The starting design is a 77-residue helical minibinder set against a DUF4873 domain-containing protein from Streptomyces.

Target sequence: MSTYQGPATFLVDGVGNATEAELQARASGDGKSWSGWIEASPDVFWKAYRGEELRLRMPDGREGRVVVSDVDPTGFLKVTGGGPAPF

Starting binder: MSEVDRELVELIEEMIEGIEFFRYVLRAVRERIERDGPTPRVLNYLESTIRFFRDKLRDWPERLRAIRARRAARAAA

Computed backbone of the complex, before any changes:
């Protein structure tokens, strides 16, 4: 299992929002299961709520597609990735 | 449907989505307070959510007024 904790960019329909992420990835037969929590204000969450495509961009430029799967109302969104972990 | 009428329908749809979003967030906040009490972080988040919604309630009437003005001008022509 690999993990990442640090800065990232949360992309909502291509528009970036700086965030801090705490992510974990599990090796699987397809190498595809990853998820975690990102910091997000209510207005960023609103943008994501309405958004059609969400991605998370790592500092080195790698990206992964995500969906928001939960909210923590202390300022975090749970994101779940659909493809290879970008970390 | 006219461009003005489309704008009105789209504004109403955004308002509906905004109300649904606000309700969803408030329920999450209530549940967190019931579970862990009203910590400063949850209360700060609630305050930010309220401020965000107040900004929308200021913006939506302005947009409606603009649409109505364009609609009235078109009807007068």
């Amino acid at each position: 299992m690999s993990t990442y904790q640090g800065p990232a960019t949360f992309l909502v329909d291509g528009v970036g929002n700086a965030t801090e992420a705490e992510l974990q990835a599990r090796a699987s037969g397809d190498g595809k299961s990853w998820s975690g929590w990102i910091e997000a204000s209510p207005d960023v969450f609103w943008k994501a709520y309405r958004g059609e495509e969400l991605r998370l961009r790592m500092p080195d430029g790698r990206e992964g597609r995500v969906v928001v799967s939960d909210v923590d109302p202390t300022g975090f969104l749970k994101v779940t990735g659909g493809g290879p972990a970008p970390f | 449907m006219s461009e003005v009428d489309r704008e009105l329908v789209e504004l109403i749809e955004e308002m509906i989505e905004g109300i649904e979003f606000f309700r969803y967030v408030l329920r999450a906040v209530r549940e967190r307070i019931e579970r862990d009490g009203p910590t400063p972080r949850v209360l700060n988040y609630l305050e930010s959510t309220i401020r965000f919604f107040r900004d929308k309630l200021r913006d939506w009437p302005e947009r409606l007024r603009a649409i109505r003005a364009r609609r009235a001008a078109r009807a007068a022509a």

The site has two main parts: a target helix carrying Pro42, Asp43, Phe45, Trp46, Tyr49 and Arg50, and a strand and loop running from Asp70 to Gly75. The binder's first helix crosses both. Its Glu14 and Glu17 meet target Arg50, its Phe21, Tyr24 and Val25 gather around target Phe45, and its Arg32 forms a salt bridge with target Asp72. The second helix lays Arg41 and Tyr45 against the loop, and Ser48, Phe52 and Lys56 along the target helix.

All structures and binding effects here are computed rather than measured, and they may be mistaken. Each variant is made from the baseline, meaning the best design so far, and compared with it.

## Variant 1: F52V

Binder Phe52, on the second helix, rests against target Asp43 and Trp46. The F52V change is predicted to help, and it becomes the baseline.

Valine keeps both neighbours and also reaches target Pro42. A few contacts lapse elsewhere, including binder Glu17 with Trp46 and binder Val42 with Pro73. The ring was probably bulkier than this spot needs, and a compact, branched side chain may sit more comfortably against the target helix.

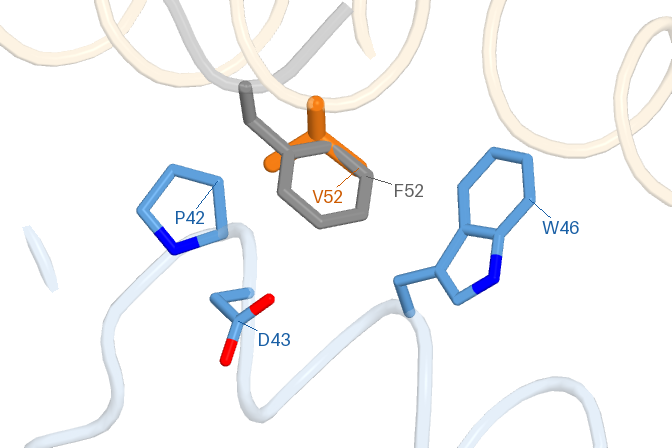
F52V beside target Pro42, Asp43 and Trp46, with the old side chain in gray, the new one in orange and the target's residues in blue. Only one of the repeated predictions is pictured each time, with dashes for its possible hydrogen bonds; the text goes by what most predictions agree on, which may be fewer bonds.

## Variant 2: F21R

Binder Phe21, on the first helix, lies among target Phe45, Trp46 and Tyr49. With F21R in place, the target is predicted to be engaged far worse than by the baseline, so Phe21 stays.

The complex no longer takes up a reliable arrangement, which leaves no new contacts to read. Most likely this aromatic patch needs a broad nonpolar partner, and arginine brings a charge that is costly to bury.

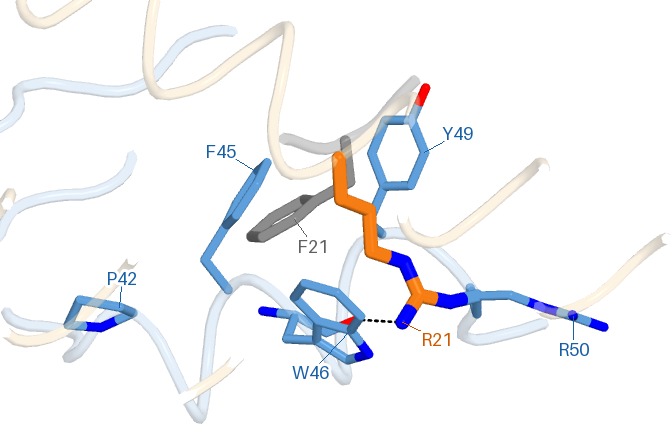
F21R with target Pro42, Phe45, Trp46, Tyr49 and Arg50.

## Variant 3: E20L

Next door, binder Glu20 only grazes target Tyr49. Set the E20L variant against the baseline, and the two are expected to bind about the same. The baseline is unchanged.

Leucine makes the same glancing contact, while elsewhere binder Thr49 picks up target Pro42. Position 20 seems too peripheral for a greasier side chain to bury much.

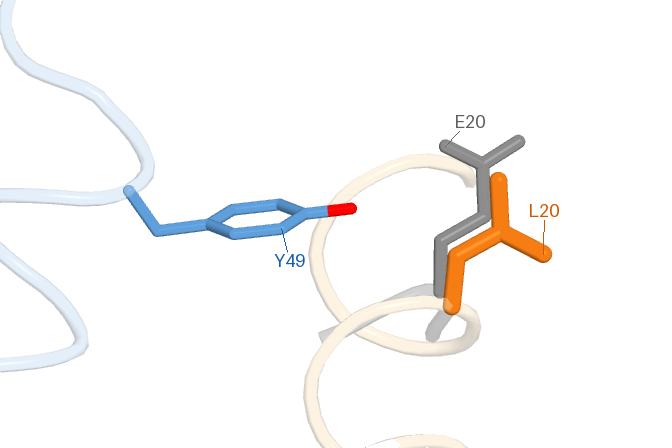
E20L near target Tyr49.

## Variant 4: V52A

This mutation trims binder Val52, which touches target Pro42, Asp43 and Trp46. Benchmarked against the baseline, the V52A variant ranks lower for predicted binding, and valine is kept.

Alanine loses Pro42 and Trp46 and only brushes Asp43. Binder Thr49 gains a contact with Pro42, evidently without making up the loss. Taken with the phenylalanine result, this suggests that position 52 wants an intermediate size, enough to fill the space without crowding it.

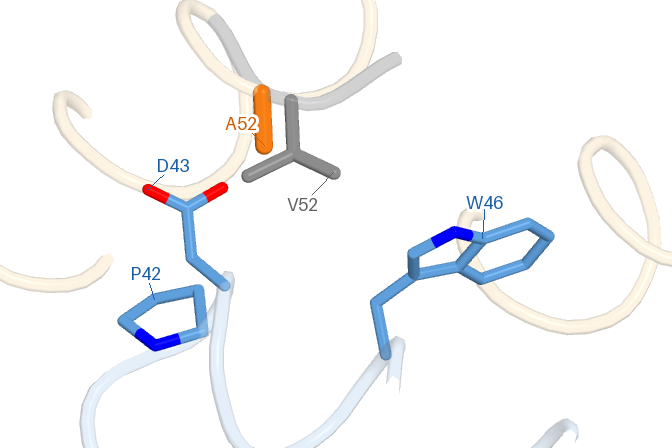
V52A with target Pro42, Asp43 and Trp46.

## Variant 5: S48D

Binder Ser48, a helical turn before Val52, sits against target Pro42. The S48D change seems to do next to nothing for predicted binding and is not carried forward.

Aspartate keeps the proline contact and finds no charged partner. Its carboxylate can probably stay in solvent, where it neither costs nor earns much.

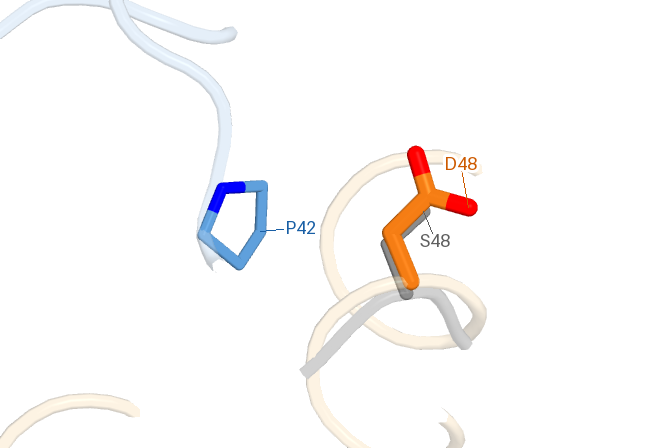
S48D against target Pro42.

## Variant 6: V29I/R30A/S48D

On the first helix, binder Val29 touches target Pro73 and Arg30 has no consistent contact with the target; on the second, Ser48 touches Pro42. With V29I/R30A/S48D in place, the modelled target is engaged about as well as by the baseline, which stands.

Ile29 and Asp48 meet the same prolines as their predecessors, and Ala30 stays clear of the interface. These positions look tolerant, although small opposing effects could be hidden in the combination.

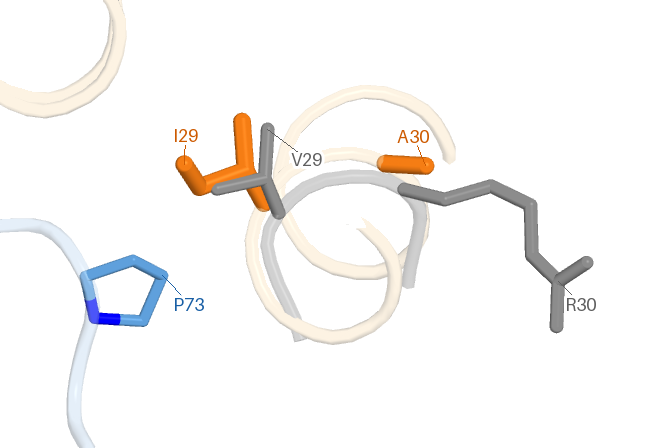
V29I and R30A near target Pro73.

## Variant 7: R41K/Y45L/K56A

These mutations all fall on the second helix. In the baseline, binder Arg41 lies against target Thr74 and hydrogen-bonds to its backbone, Tyr45 covers Pro42, Pro73 and Gly75, and Lys56 leans on Trp46. The R41K/Y45L/K56A variant is predicted to bind far more weakly than the baseline and is dropped.

The model cannot place this binder with any certainty. Leucine may be too small to span the target's helix and loop as tyrosine does, lysine may miss the backbone hydrogen bond, and alanine offers Trp46 little. The blame cannot be divided among them.

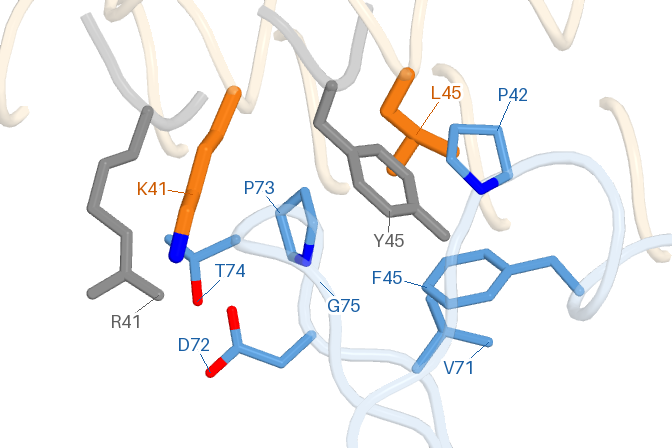
Y45L and R41K with target Pro42, Phe45 and the stretch from Val71 to Gly75.

## Variant 8: A28K

Binder Ala28, on the first helix, touches target Pro73. Against the baseline, the A28K variant ranks higher for predicted binding, so Lys28 joins Val52 in the new baseline.

Lysine gives up the proline contact, runs alongside target Val71 and forms a salt bridge with Asp70. The likely benefit comes from both length and charge: the aliphatic stem suits the valine, and the amine reaches an acid that alanine could not use.

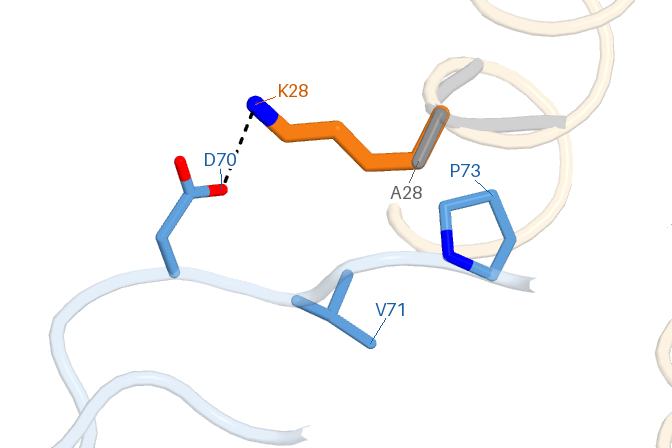
A28K with target Asp70, Val71 and Pro73.

## Variant 9: V29I

Here binder Val29, which contacts target Pro73, is lengthened by a carbon with no accompanying mutation. The V29I change appears to make no real difference to predicted binding, and valine stays.

Isoleucine touches the same proline, and binder Tyr24 now shows a hydrogen bond to target Asp70. Neither brings a discernible gain, and the extra carbon presumably finds little more surface to cover.

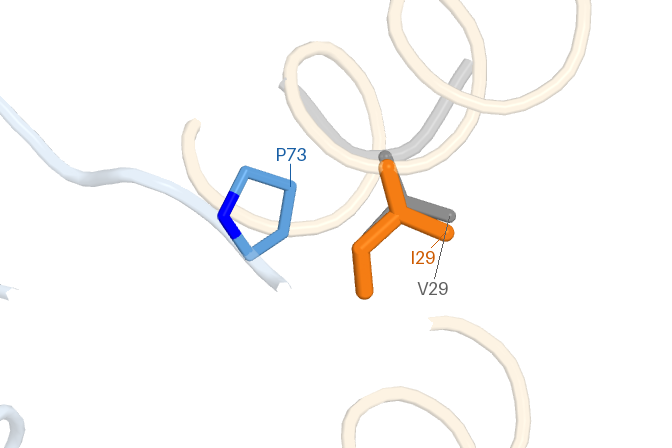
V29I against target Pro73.

## Variant 10: I12R/K56Q/I67L

Binder Ile12, on the first helix, and Ile67, on the second, make no regular contact with the target, whereas Lys56 lies against Trp46. With I12R/K56Q/I67L in place, the target is predicted to be engaged better than by the baseline, and all three mutations are carried forward.

Gln56 still touches Trp46, and Arg12 and Leu67 remain off the interface, so the contacts do not explain the gain. Glutamine may be a better neighbour for the indole, or the distant mutations may steady the binder's helices. None can be credited individually.

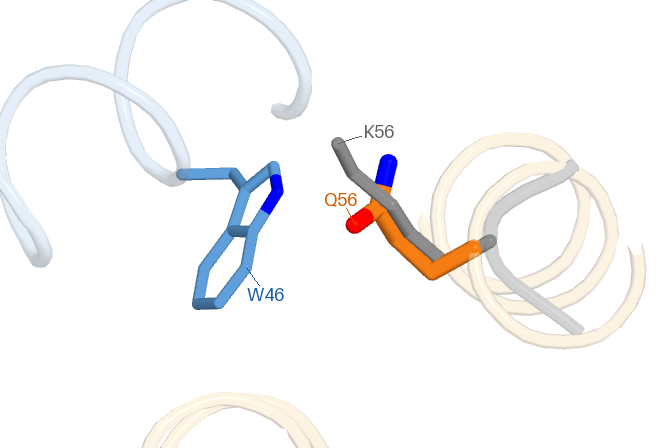
K56Q beside target Trp46.

## Variant 11: K28Q/V29I/Q56D

Binder Lys28 pairs with target Asp70 and touches Val71, Val29 meets Pro73, and Gln56 meets Trp46. The K28Q/V29I/Q56D variant is expected to bind much more weakly than the baseline and is set aside.

No dependable binding geometry emerges. V29I was neutral alone, so suspicion falls on the other two. Gln28 cannot form the salt bridge, but earlier designs docked with alanine there, so that loss is probably not the whole story. Asp56 may add to it by placing a short, charged side chain against the tryptophan.

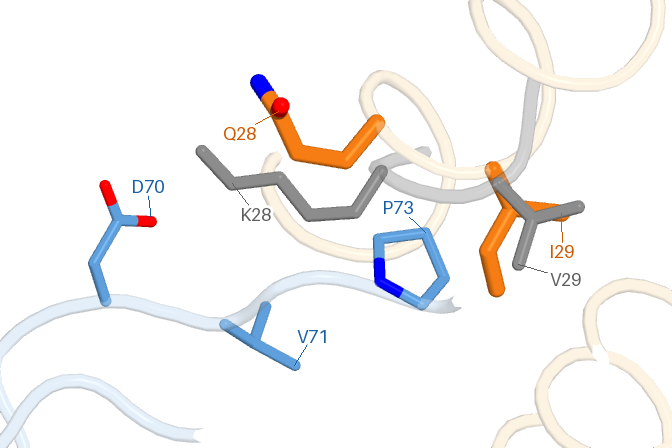
K28Q and V29I with target Asp70, Val71 and Pro73.

## Variant 12: E20Y/K28R/V52I

Binder Glu20 skims target Tyr49, Lys28 engages Asp70 and Val71, and Val52 sits against Pro42, Asp43 and Trp46. Compared with the baseline, the E20Y/K28R/V52I variant ranks about equally for predicted binding and does not replace it.

Arg28 preserves the salt bridge and the Val71 contact, adding a hydrogen bond to that residue's backbone. Ile52 keeps Pro42 and Asp43 but loses Trp46, which binder Phe22 and Trp60 now touch. Tyr20 makes no lasting contact. The conservative swaps probably retain the chemistry that matters, though gains and losses could be cancelling.

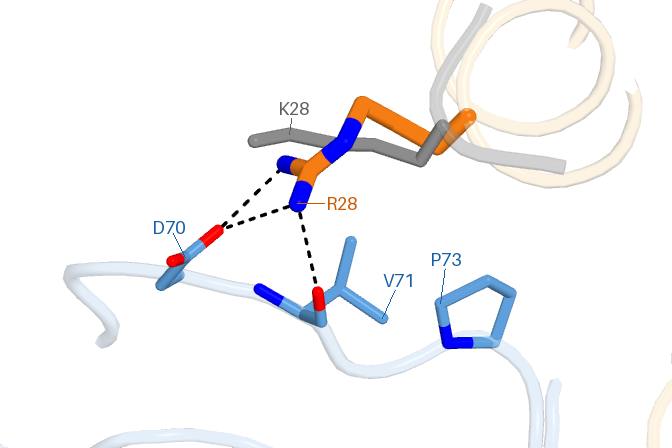
K28R with target Asp70, Val71 and Pro73.

## Variant 13: R41S/V52K/Q56V

Back on the second helix, binder Arg41 hydrogen-bonds to the backbone of target Thr74, Val52 touches Pro42, Asp43 and Trp46, and Gln56 flanks Trp46. The R41S/V52K/Q56V change is predicted to hurt, and the baseline holds.

Ser41 still touches Thr74 but lacks the hydrogen bond. Lys52 keeps Trp46 and forms a salt bridge with Asp43 while losing Pro42, and Val56 stays against Trp46. The new ion pair may not repay the lost packing and hydrogen bond, although no single mutation is isolated.

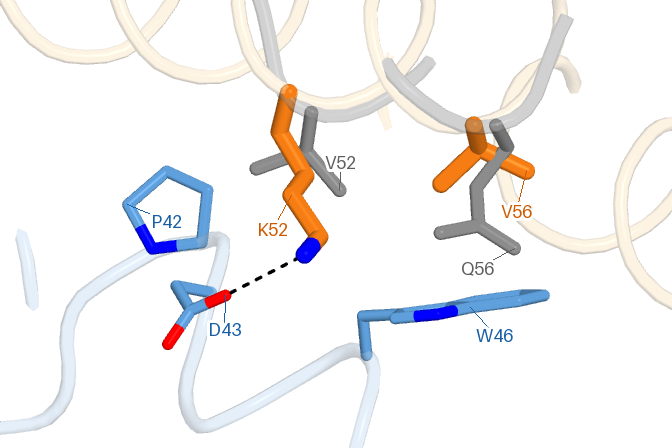
V52K and Q56V with target Pro42, Asp43 and Trp46.

## Variant 14: F21G

This mutation removes the side chain of binder Phe21 from among target Phe45, Trp46 and Tyr49. With F21G in place, modelled engagement of the target is far worse than with the baseline, so phenylalanine is retained.

Glycine has only marginal contact with Phe45 and Tyr49. Binder Phe53 and Trp60 now reach Trp46, but Glu14 loses its packing against Arg50, Lys28 against Val71, and Val52 against Pro42. Glycine probably leaves a cavity and may also loosen the helix. Since arginine fared badly too, the ring appears to anchor the wider interface.

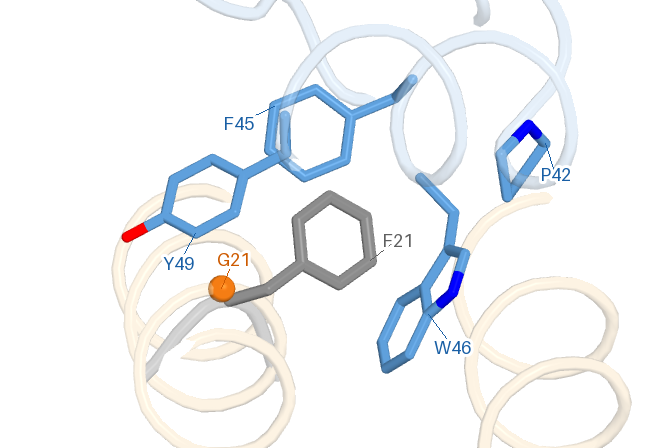
F21G with target Pro42, Phe45, Trp46 and Tyr49.

## Variant 15: V29S

Binder Val29, against target Pro73, is made smaller and polar. The V29S variant and the baseline are expected to bind about equally, and the baseline is kept.

Serine hardly reaches the proline, while binder Tyr45 gains contacts with target Val71 and Thr74. Those may compensate, but with isoleucine also neutral, the simpler inference is that position 29 contributes little.

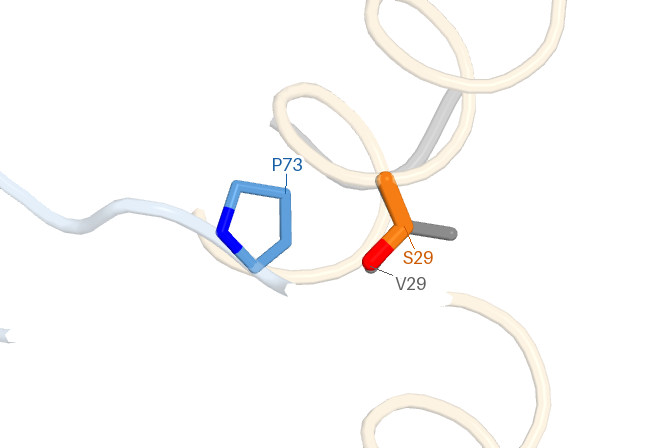
V29S near target Pro73.

## Variant 16: E20Y

Binder Glu20, at the fringe of target Tyr49, becomes tyrosine, this time on its own. Benchmarked against the baseline, the E20Y variant ranks about level for predicted binding and is not adopted.

The new ring makes only slight contact with Tyr49. As with leucine, the side chain seems poorly placed to use that aromatic surface.

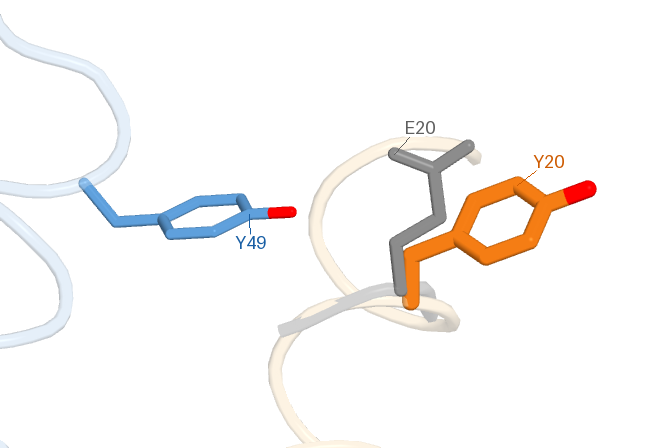
E20Y near target Tyr49.

## The final design and what the target wants

The best design overall is variant 10, which carries I12R/A28K/F52V/K56Q/I67L. It is predicted to bind far better than the starting design, and its interface is modelled with confidence.

Final binder: MSEVDRELVELREEMIEGIEFFRYVLRKVRERIERDGPTPRVLNYLESTIRVFRDQLRDWPERLRALRARRAARAAA

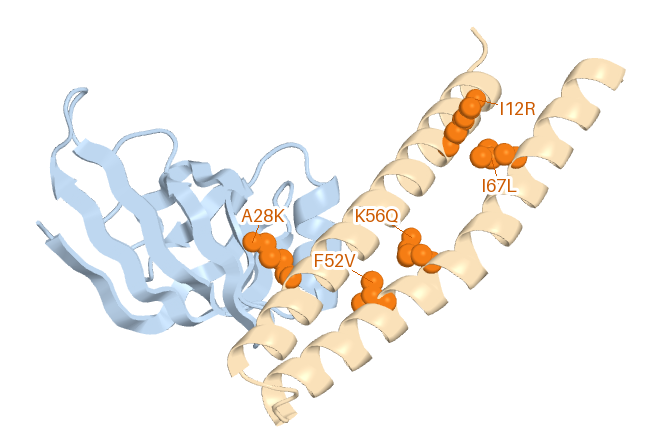
The whole final complex, with the target in pale blue, the binder in pale orange and the side chains that differ from the start as orange spheres.

The predictions favor a large aromatic at binder position 21, against target Phe45, Trp46 and Tyr49, and a medium, branched hydrophobe at 52, against Pro42, Asp43 and Trp46. At 28 they favor a long, positive side chain that passes Val71 to reach Asp70. Lysine has the direct evidence, and arginine looks acceptable in combination.

Binder Arg41 and Tyr45 are worth preserving at the target loop, and glutamine suits position 56 beside Trp46, though these were changed only in groups. Never mutated, but part of the final modelled interface, are binder Tyr24 and Val25 against Phe45, the Tyr24 hydrogen bond to Asp70, and the salt bridges from Glu14 to Arg50 and from Arg32 to Asp72.

The predictions argue against arginine or glycine at 21 and against either alanine or a bulky ring at 52. Less firmly, they discourage lysine at 52 and aspartate at 56. Positions 20, 29 and 48 tolerate the substitutions tried but show no predicted gain from them.